# Fitting a nanobody to a DUF4265 domain-containing protein

A site that mixes nonpolar side chains with exposed peptide backbone poses a double problem: a binder must cover the greasy surface while replacing the hydrogen bonds that the backbone makes with water. The target here, a DUF4265 domain-containing protein from the Bacteroidota/Chlorobiota group, offers such a site in a Phe-Gly-Gly loop and the strands and helices around it. All structures and binding changes described here are predictions of a computational model, not experimental observations.

Target sequence: MKYGIALKRFDTNINFPEEGLTVSCEVEALGDSKFKLLEHPICATQAKYGDVILADYESENKLKFLQVVVASEFEILDFILSKEISESENFKKLLNSLTEKDVFWQQDFGGIFCFCVKPNQVEKTKQFIQSALD

Starting nanobody (VHH): EVQLVESGGGLVQPGGSLTLSCAASGFISSLGDAAWYRQAPGKKRELVAGVSSDGITLYMDSVKGRFTISRDNAKNSVYLQMNSLRAEDTAVYYCAAQDRLRLVKIYWGQGTLVTVSS

Folding the sequences together gives this model.
């Protein structure tokens, strides 16, 4: 068994002191106080899904955000969805289709959905999502 | 089926306080992340405050310092303490939560009206 090796990918809380918020986010530790964001830090504006950030531990399960060191190419599309839409079969089929196309998405706080898309997929993905919402 | 039931809305004067409550009806082993949203007439629904399953809170800038979200996992309940209310806080407030084990299962309340008026 390997001893003393921290998990490379783990859930943690990230404090964004300039924004006055702390959010849960899965990260990948890269060494040298660098972490790749494997989820979008919801409501934060200083970092996004896929960024590599510099951060220090404030405690065992909490990072203090310092800065983005490598910005990801992703654009974040977010929506607050009604109960009727979020429970619909059309929306569930949309989510499955996006997963099959390797479009990362996440749900936060019940009603917020974020879709993390590459630049060349933004308009197509927006139209695809909008048609499922109509 | 699980439903969220909001209570505590009403008419209050500016500067006043209200506590909104949101309780799960039916059996649920645990709520995931939960939040309060609001929707004013003619406007899109917006997040007001959120609380993670671990108890981490976040607030929109417009309510920070005035509103406090909390949860009681033993009662499967979420609360919103609203202080220093302003006319722009007038809206229907909705509680939402997700099932911790079911990624796309959202529970929404029916809404409770808060009117802040002289």
């Amino acid at each position: 068994m390997k001893y003393g090796i921290a998990l490379k990918r783990f859930d943690t809380n990230i404090n964004f002191p300039e924004e006055g918020l702390t959010v849960s986010c899965e990260v990948e530790a890269l060494g040298d106080s660098k972490f790749k964001l494997l989820e979008h830090p919801i409501c934060a504006t200083q970092a996004k899904y896929g960024d590599v950030i510099l951060a220090d531990y404030e405690s065992e399960n909490k990072l203090k955000f310092l800065q983005v060191v490598v910005a990801s190419e992703f654009e974040i599309l977010d929506f607050i969805l009604s109960k009727e839409i979020s429970e619909s079969e059309n929306f569930k089929k949309l989510l499955n289709s996006l997963t099959e196309k390797d479009v990362f998405w996440q749900q936060d706080f019940g009603g917020i959905f974020c879709f993390c898309v590459k630049p060349n997929q933004v308009e197509k993905t927006k139209q695809f999502i909008q048609s499922a919402l109509d | 089926e699980v439903q969220l039931v909001e209570s505590g809305g009403g008419l209050v004067q500016p500067g006043g306080s209200l506590t909104l409550s949101c309780a799960a009806s039916g059996f649920i082993s645990s709520l995931g992340d939960a939040a309060w949203y609001r929707q004013a007439p003619g406007k899109k629904r917006e997040l007001v405050a959120g609380v993670s399953s671990d108890g981490i809170t976040l607030y929109m800038d417009s309510v920070k310092g005035r509103f406090t979200i909390s949860r009681d996992n033993a009662k499967n309940s979420v609360y919103l303490q609203m202080n220093s209310l302003r006319a722009e806080d007038t809206a229907v407030y909705y509680c939402a939560a997700q099932d911790r084990l079911r990624l796309v299962k959202i529970y929404w309340g029916q809404g409770t009206l808060v009117t802040v008026s002289s």

Residues are numbered sequentially along each chain, not by an antibody scheme. Every mutation is in the binder, and each mutant is compared with the working design, the best sequence up to that point.

Mutant 1. Ala35Thr, in CDR1, greatly reduces predicted binding. The alanine methyl group rests against target Phe109, and with threonine the model finds no reliable arrangement of the complex. A larger, branched side chain probably does not fit beside the ring.

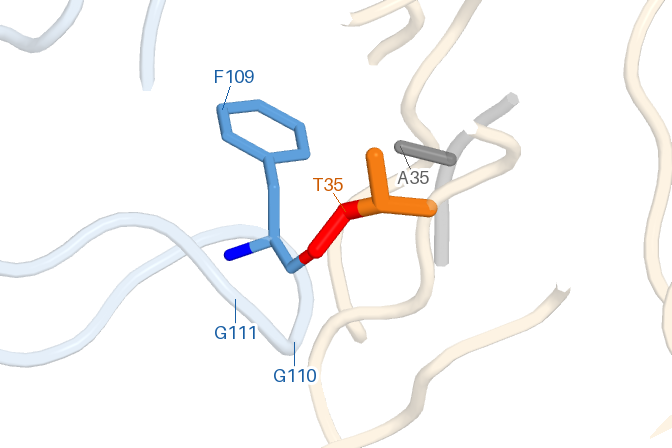
Ala35Thr with target Phe109, Gly110 and Gly111; in the close-ups the old side chain is gray, the new one orange and target residues blue. Throughout, dashed lines are the polar contacts of just the one model drawn; a bond that most other predictions lack is treated as absent in the text.

Mutant 2. With Ala34Val, also in CDR1, predicted binding is improved, and this mutant becomes the working design. Either residue only grazes target Phe109, so the effect is probably indirect, perhaps a settling of the binder's loops. Binder Gln98 gains a hydrogen bond to the backbone of target Gln107, binder Val104 reaches target Phe113, and binder Asp33 no longer lies close to the like charge of target Asp108.

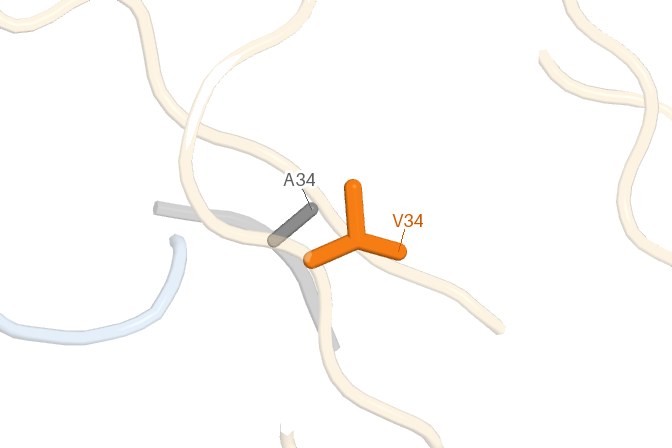
Ala34Val, with no target residue near enough to be drawn.

Mutant 3. Val104Asn, in CDR3, reduces predicted binding. Valine lies against target Leu95, Trp105 and Phe113, and its backbone hydrogen-bonds to target Gln107. Asparagine keeps no stable contact, plausibly because its amide is ill suited to this nonpolar patch. The salt bridge from binder Lys105 to target Glu87 also disappears.

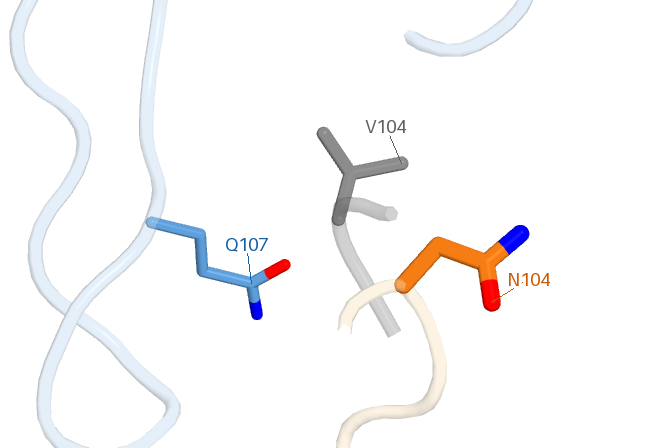
Val104Asn with target Gln107, the old binder superimposed on the new pose.

Mutant 4. For Val104Phe, predicted binding is sharply reduced. Of valine's three nonpolar partners on the target, phenylalanine retains only Trp105, and binder Gln98 loses its hydrogen bonds to the target backbone at Gln107 and Phe109. The ring seems too bulky to let CDR3 sit close.

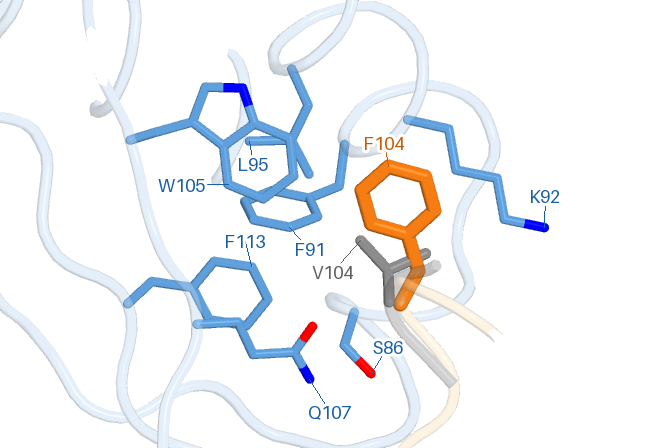
Val104Phe with target residues including Phe91, Leu95, Trp105 and Phe113.

Mutant 5. The CDR2 mutation Ile56Ala reduces predicted binding. Isoleucine covers Thr22 on a target strand, whereas alanine merely brushes target Asn13, so the shorter side chain probably gives up useful buried surface. The salt bridge to target Glu87 is lost as well.

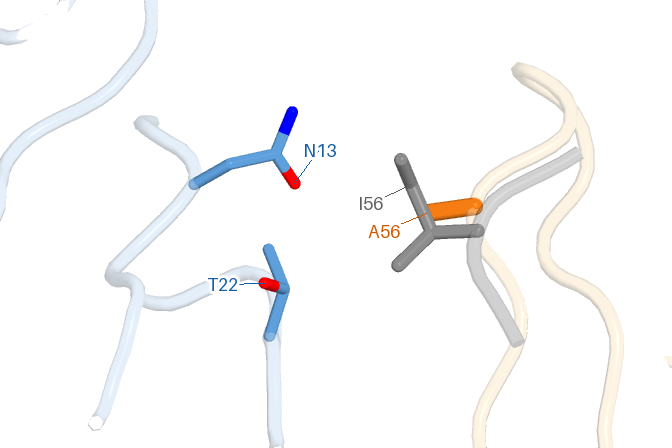
Ile56Ala with target Asn13 and Thr22.

Mutant 6. Lys105Glu reverses a charge in CDR3, and predicted binding is reduced. Lysine pairs with Glu87 on a target helix; glutamate cannot, and makes only glancing contact with target Gln107. The missing ion pair is the likely cause, although binder Gln98 also loses two hydrogen bonds.

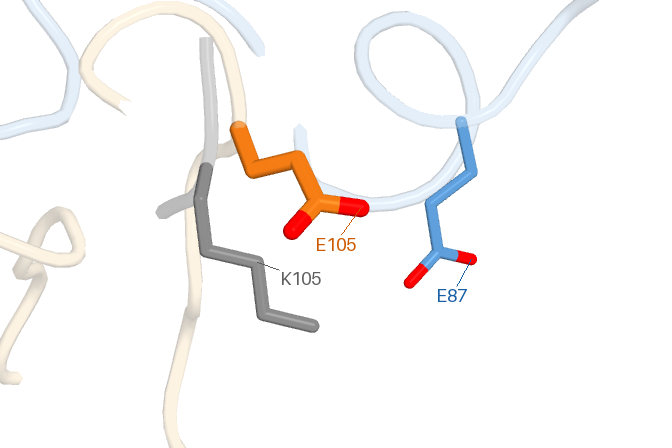
Lys105Glu with target Glu87.

Mutant 7. With Gln98Thr, in CDR3, predicted binding is reduced. Glutamine hydrogen-bonds to the target backbone at Gln107, Phe109 and Gly110, while threonine simply leans on Gly110. Although polar, threonine appears too short to reach the same partners.

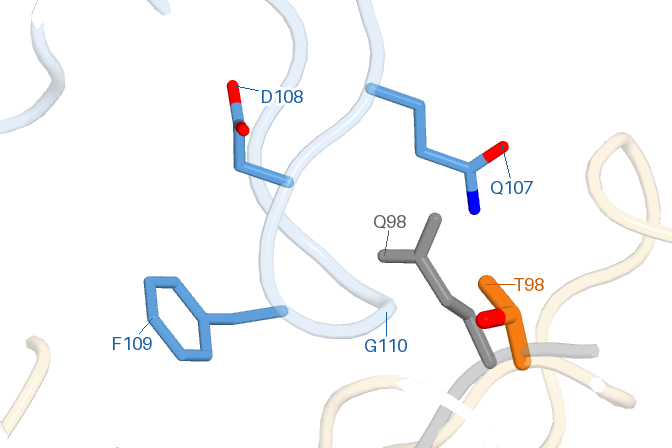
Gln98Thr with target Gln107, Asp108, Phe109 and Gly110.

Mutant 8. Ala35Tyr reduces predicted binding by a large margin. In place of the close contact between alanine and target Phe109, there is no dependable model of the complex. Aromatic rings can stack favorably, but this position seems to have no room for one.

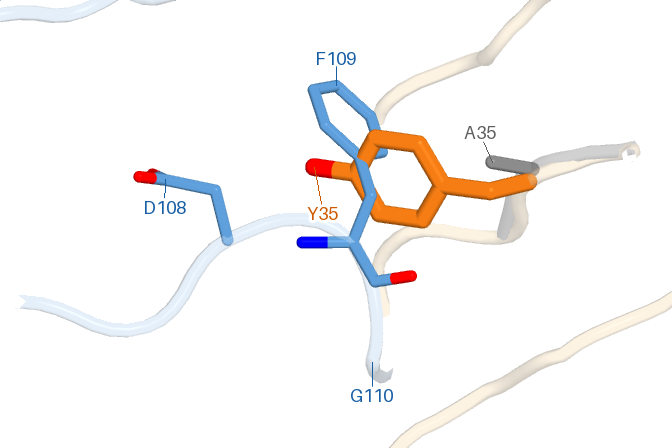
Ala35Tyr, overlaid on the earlier design's pose, with target Asp108, Phe109 and Gly110.

Mutant 9. For Ala35Val, predicted binding is greatly reduced. Replacing the methyl group that meets target Phe109 again leaves the binder without a convincing placement. Valine resembles threonine in shape but is nonpolar, so their shared result points to size rather than polarity.

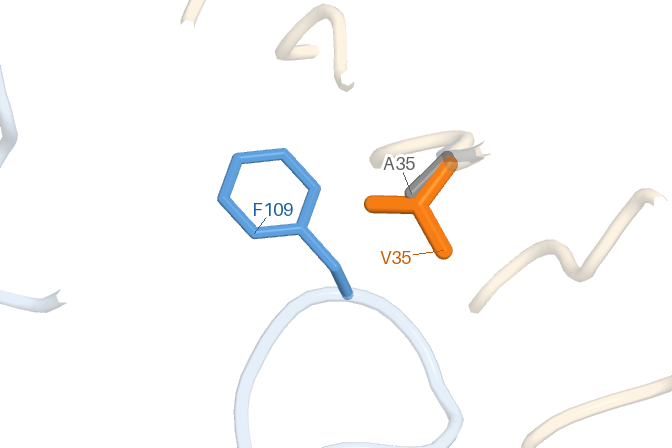
Ala35Val, overlaid on the earlier design's pose, with target Phe109.

Mutant 10. Ala97Leu, at the base of CDR3, reduces predicted binding. Alanine lightly touches target Gly110, and leucine finds no lasting partner. Binder Asp33 gains a hydrogen bond to the backbone of target Phe109 but again approaches target Asp108, while binder Gln98 loses two hydrogen bonds. The added bulk probably shifts the residues that hold the target loop.

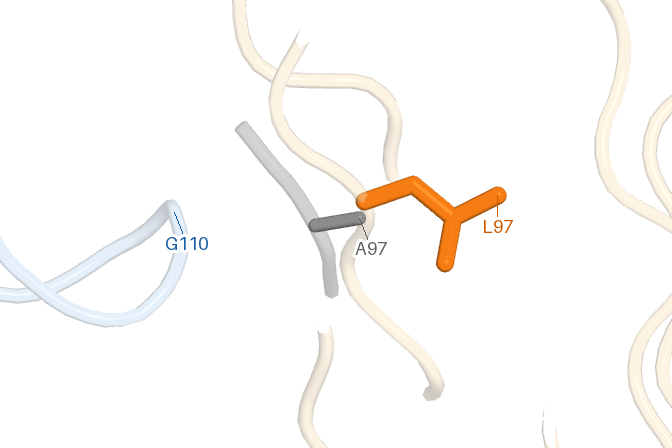
Ala97Leu with target Gly110.

Mutant 11. When Gln98Leu is introduced, predicted binding is reduced. Leucine still contacts target Gln107, but its side chain can form none of glutamine's hydrogen bonds. Taken with the threonine result, this suggests that the position needs both reach and a polar tip.

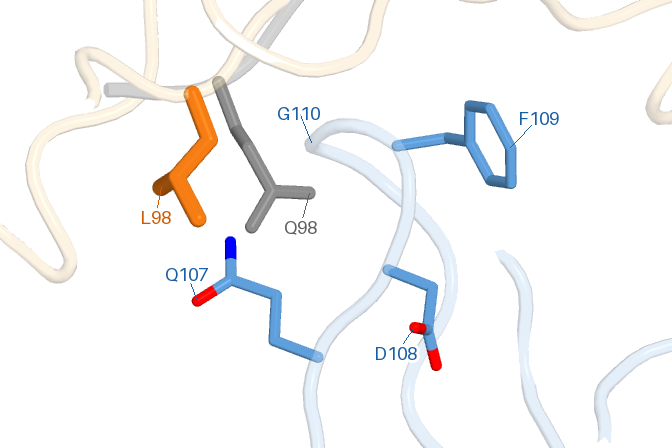
Gln98Leu with target Gln107, Asp108, Phe109 and Gly110.

Mutant 12. Lys105Phe gives reduced predicted binding. The salt bridge to target Glu87 is exchanged for a faint contact with target Gln107. Since neutral and acidic replacements both fall short, lysine's positive charge is probably what counts.

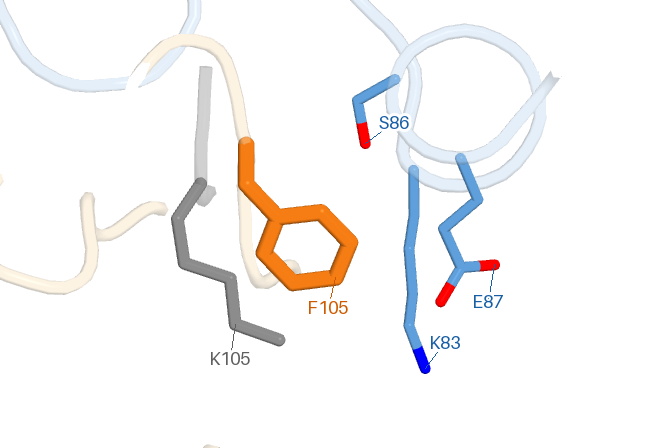
Lys105Phe with target Lys83, Ser86 and Glu87.

Mutant 13. Val104Gly improves predicted binding and joins Ala34Val in the working design. Glycine gives up valine's contacts with target Leu95, Trp105 and Phe113 but keeps the backbone hydrogen bond to target Gln107, and the backbone of binder Lys105 now bonds to that residue too. Glycine's flexibility may let the main chain fit more closely, repaying the lost packing. Asparagine and phenylalanine also sacrifice packing, but offer no such freedom.

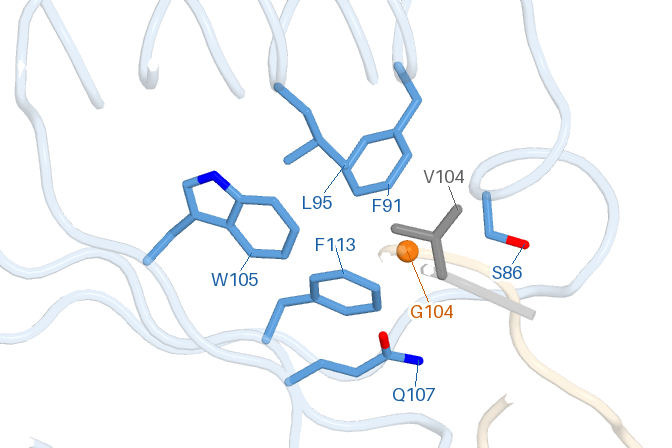
Val104Gly with target residues including Leu95, Trp105, Gln107 and Phe113.

Mutant 14. With Ile106Met, in CDR3, predicted binding is strongly reduced. Isoleucine nestles among target Leu81, Ser86, Gly110, Gly111 and Phe113. Methionine keeps all but Leu81, and the new hydrogen bond from binder Lys105 is lost. These modest changes do not fully explain so large an effect.

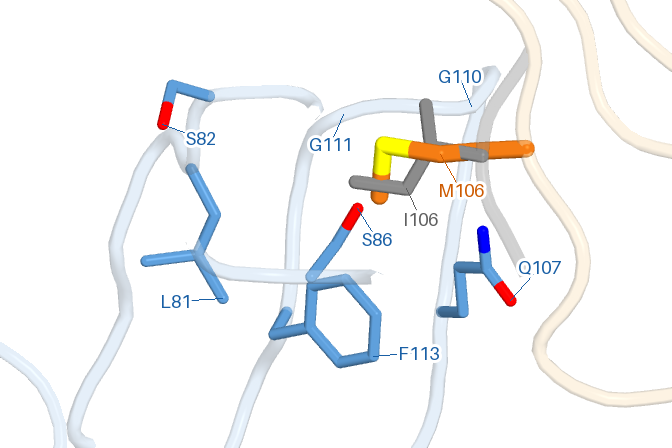
Ile106Met with target residues including Leu81, Ser86, Gly110, Gly111 and Phe113.

Mutant 15. Ile106Leu, an exchange of isomers, greatly reduces predicted binding. Leucine keeps target Ser86 and Gly110 and adds Lys83, but loses Leu81, Gly111 and Phe113. The pocket appears to select for shape, since both leucine and methionine lack isoleucine's branch at the beta carbon.

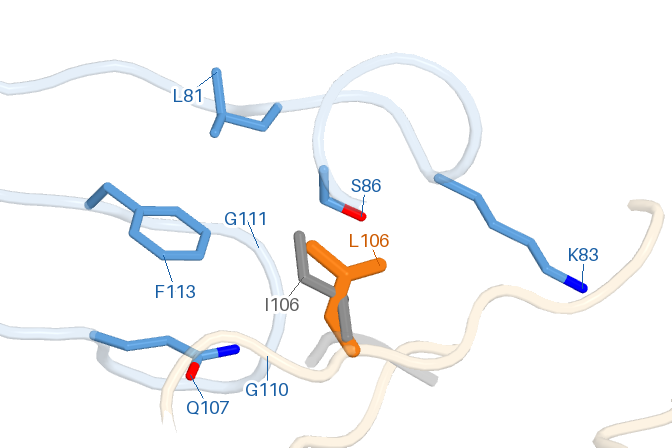
Ile106Leu with target residues including Leu81, Lys83, Ser86 and Phe113.

The best design overall is Ala34Val/Val104Gly. Its predicted binding is greatly improved over the starting nanobody, and its interface is modelled with confidence.

Final sequence: EVQLVESGGGLVQPGGSLTLSCAASGFISSLGDVAWYRQAPGKKRELVAGVSSDGITLYMDSVKGRFTISRDNAKNSVYLQMNSLRAEDTAVYYCAAQDRLRLGKIYWGQGTLVTVSS

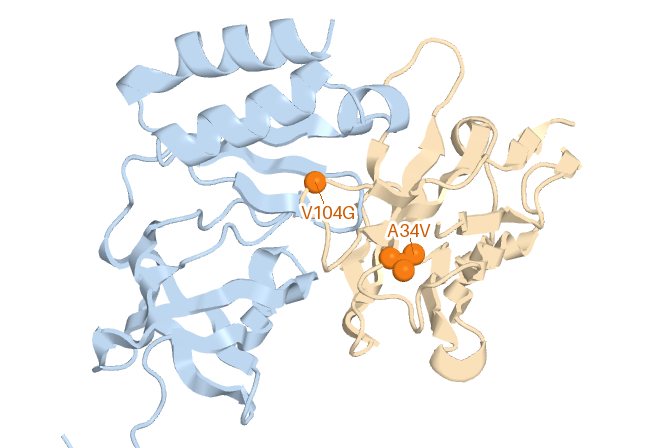
The whole final complex, with the target pale blue, the binder pale orange and the side chains that differ from the start (Ala34Val/Val104Gly) as orange spheres.

Against this target, the predictions favor a binder that closely surrounds the loop from target Phe109 to Gly111. That calls for a small alanine at binder position 35, a long, hydrogen-bonding glutamine at 98 and a beta-branched isoleucine at 106. Farther out, binder Lys105 supplies a positive charge for target Glu87, and binder Ile56 gives nonpolar cover to target Thr22. Framework residues Tyr37 and Trp108 of the binder add packing and hydrogen bonds to the target backbone, though no mutant tests them.

The predictions also favor valine at binder position 34 and glycine at 104, both apparently for their effect on neighboring contacts. They disfavor added bulk at binder positions 35 and 97, asparagine or phenylalanine at 104, a shortened side chain at 56, loss of the amide at 98 or the positive charge at 105, and even conservative replacements at 106.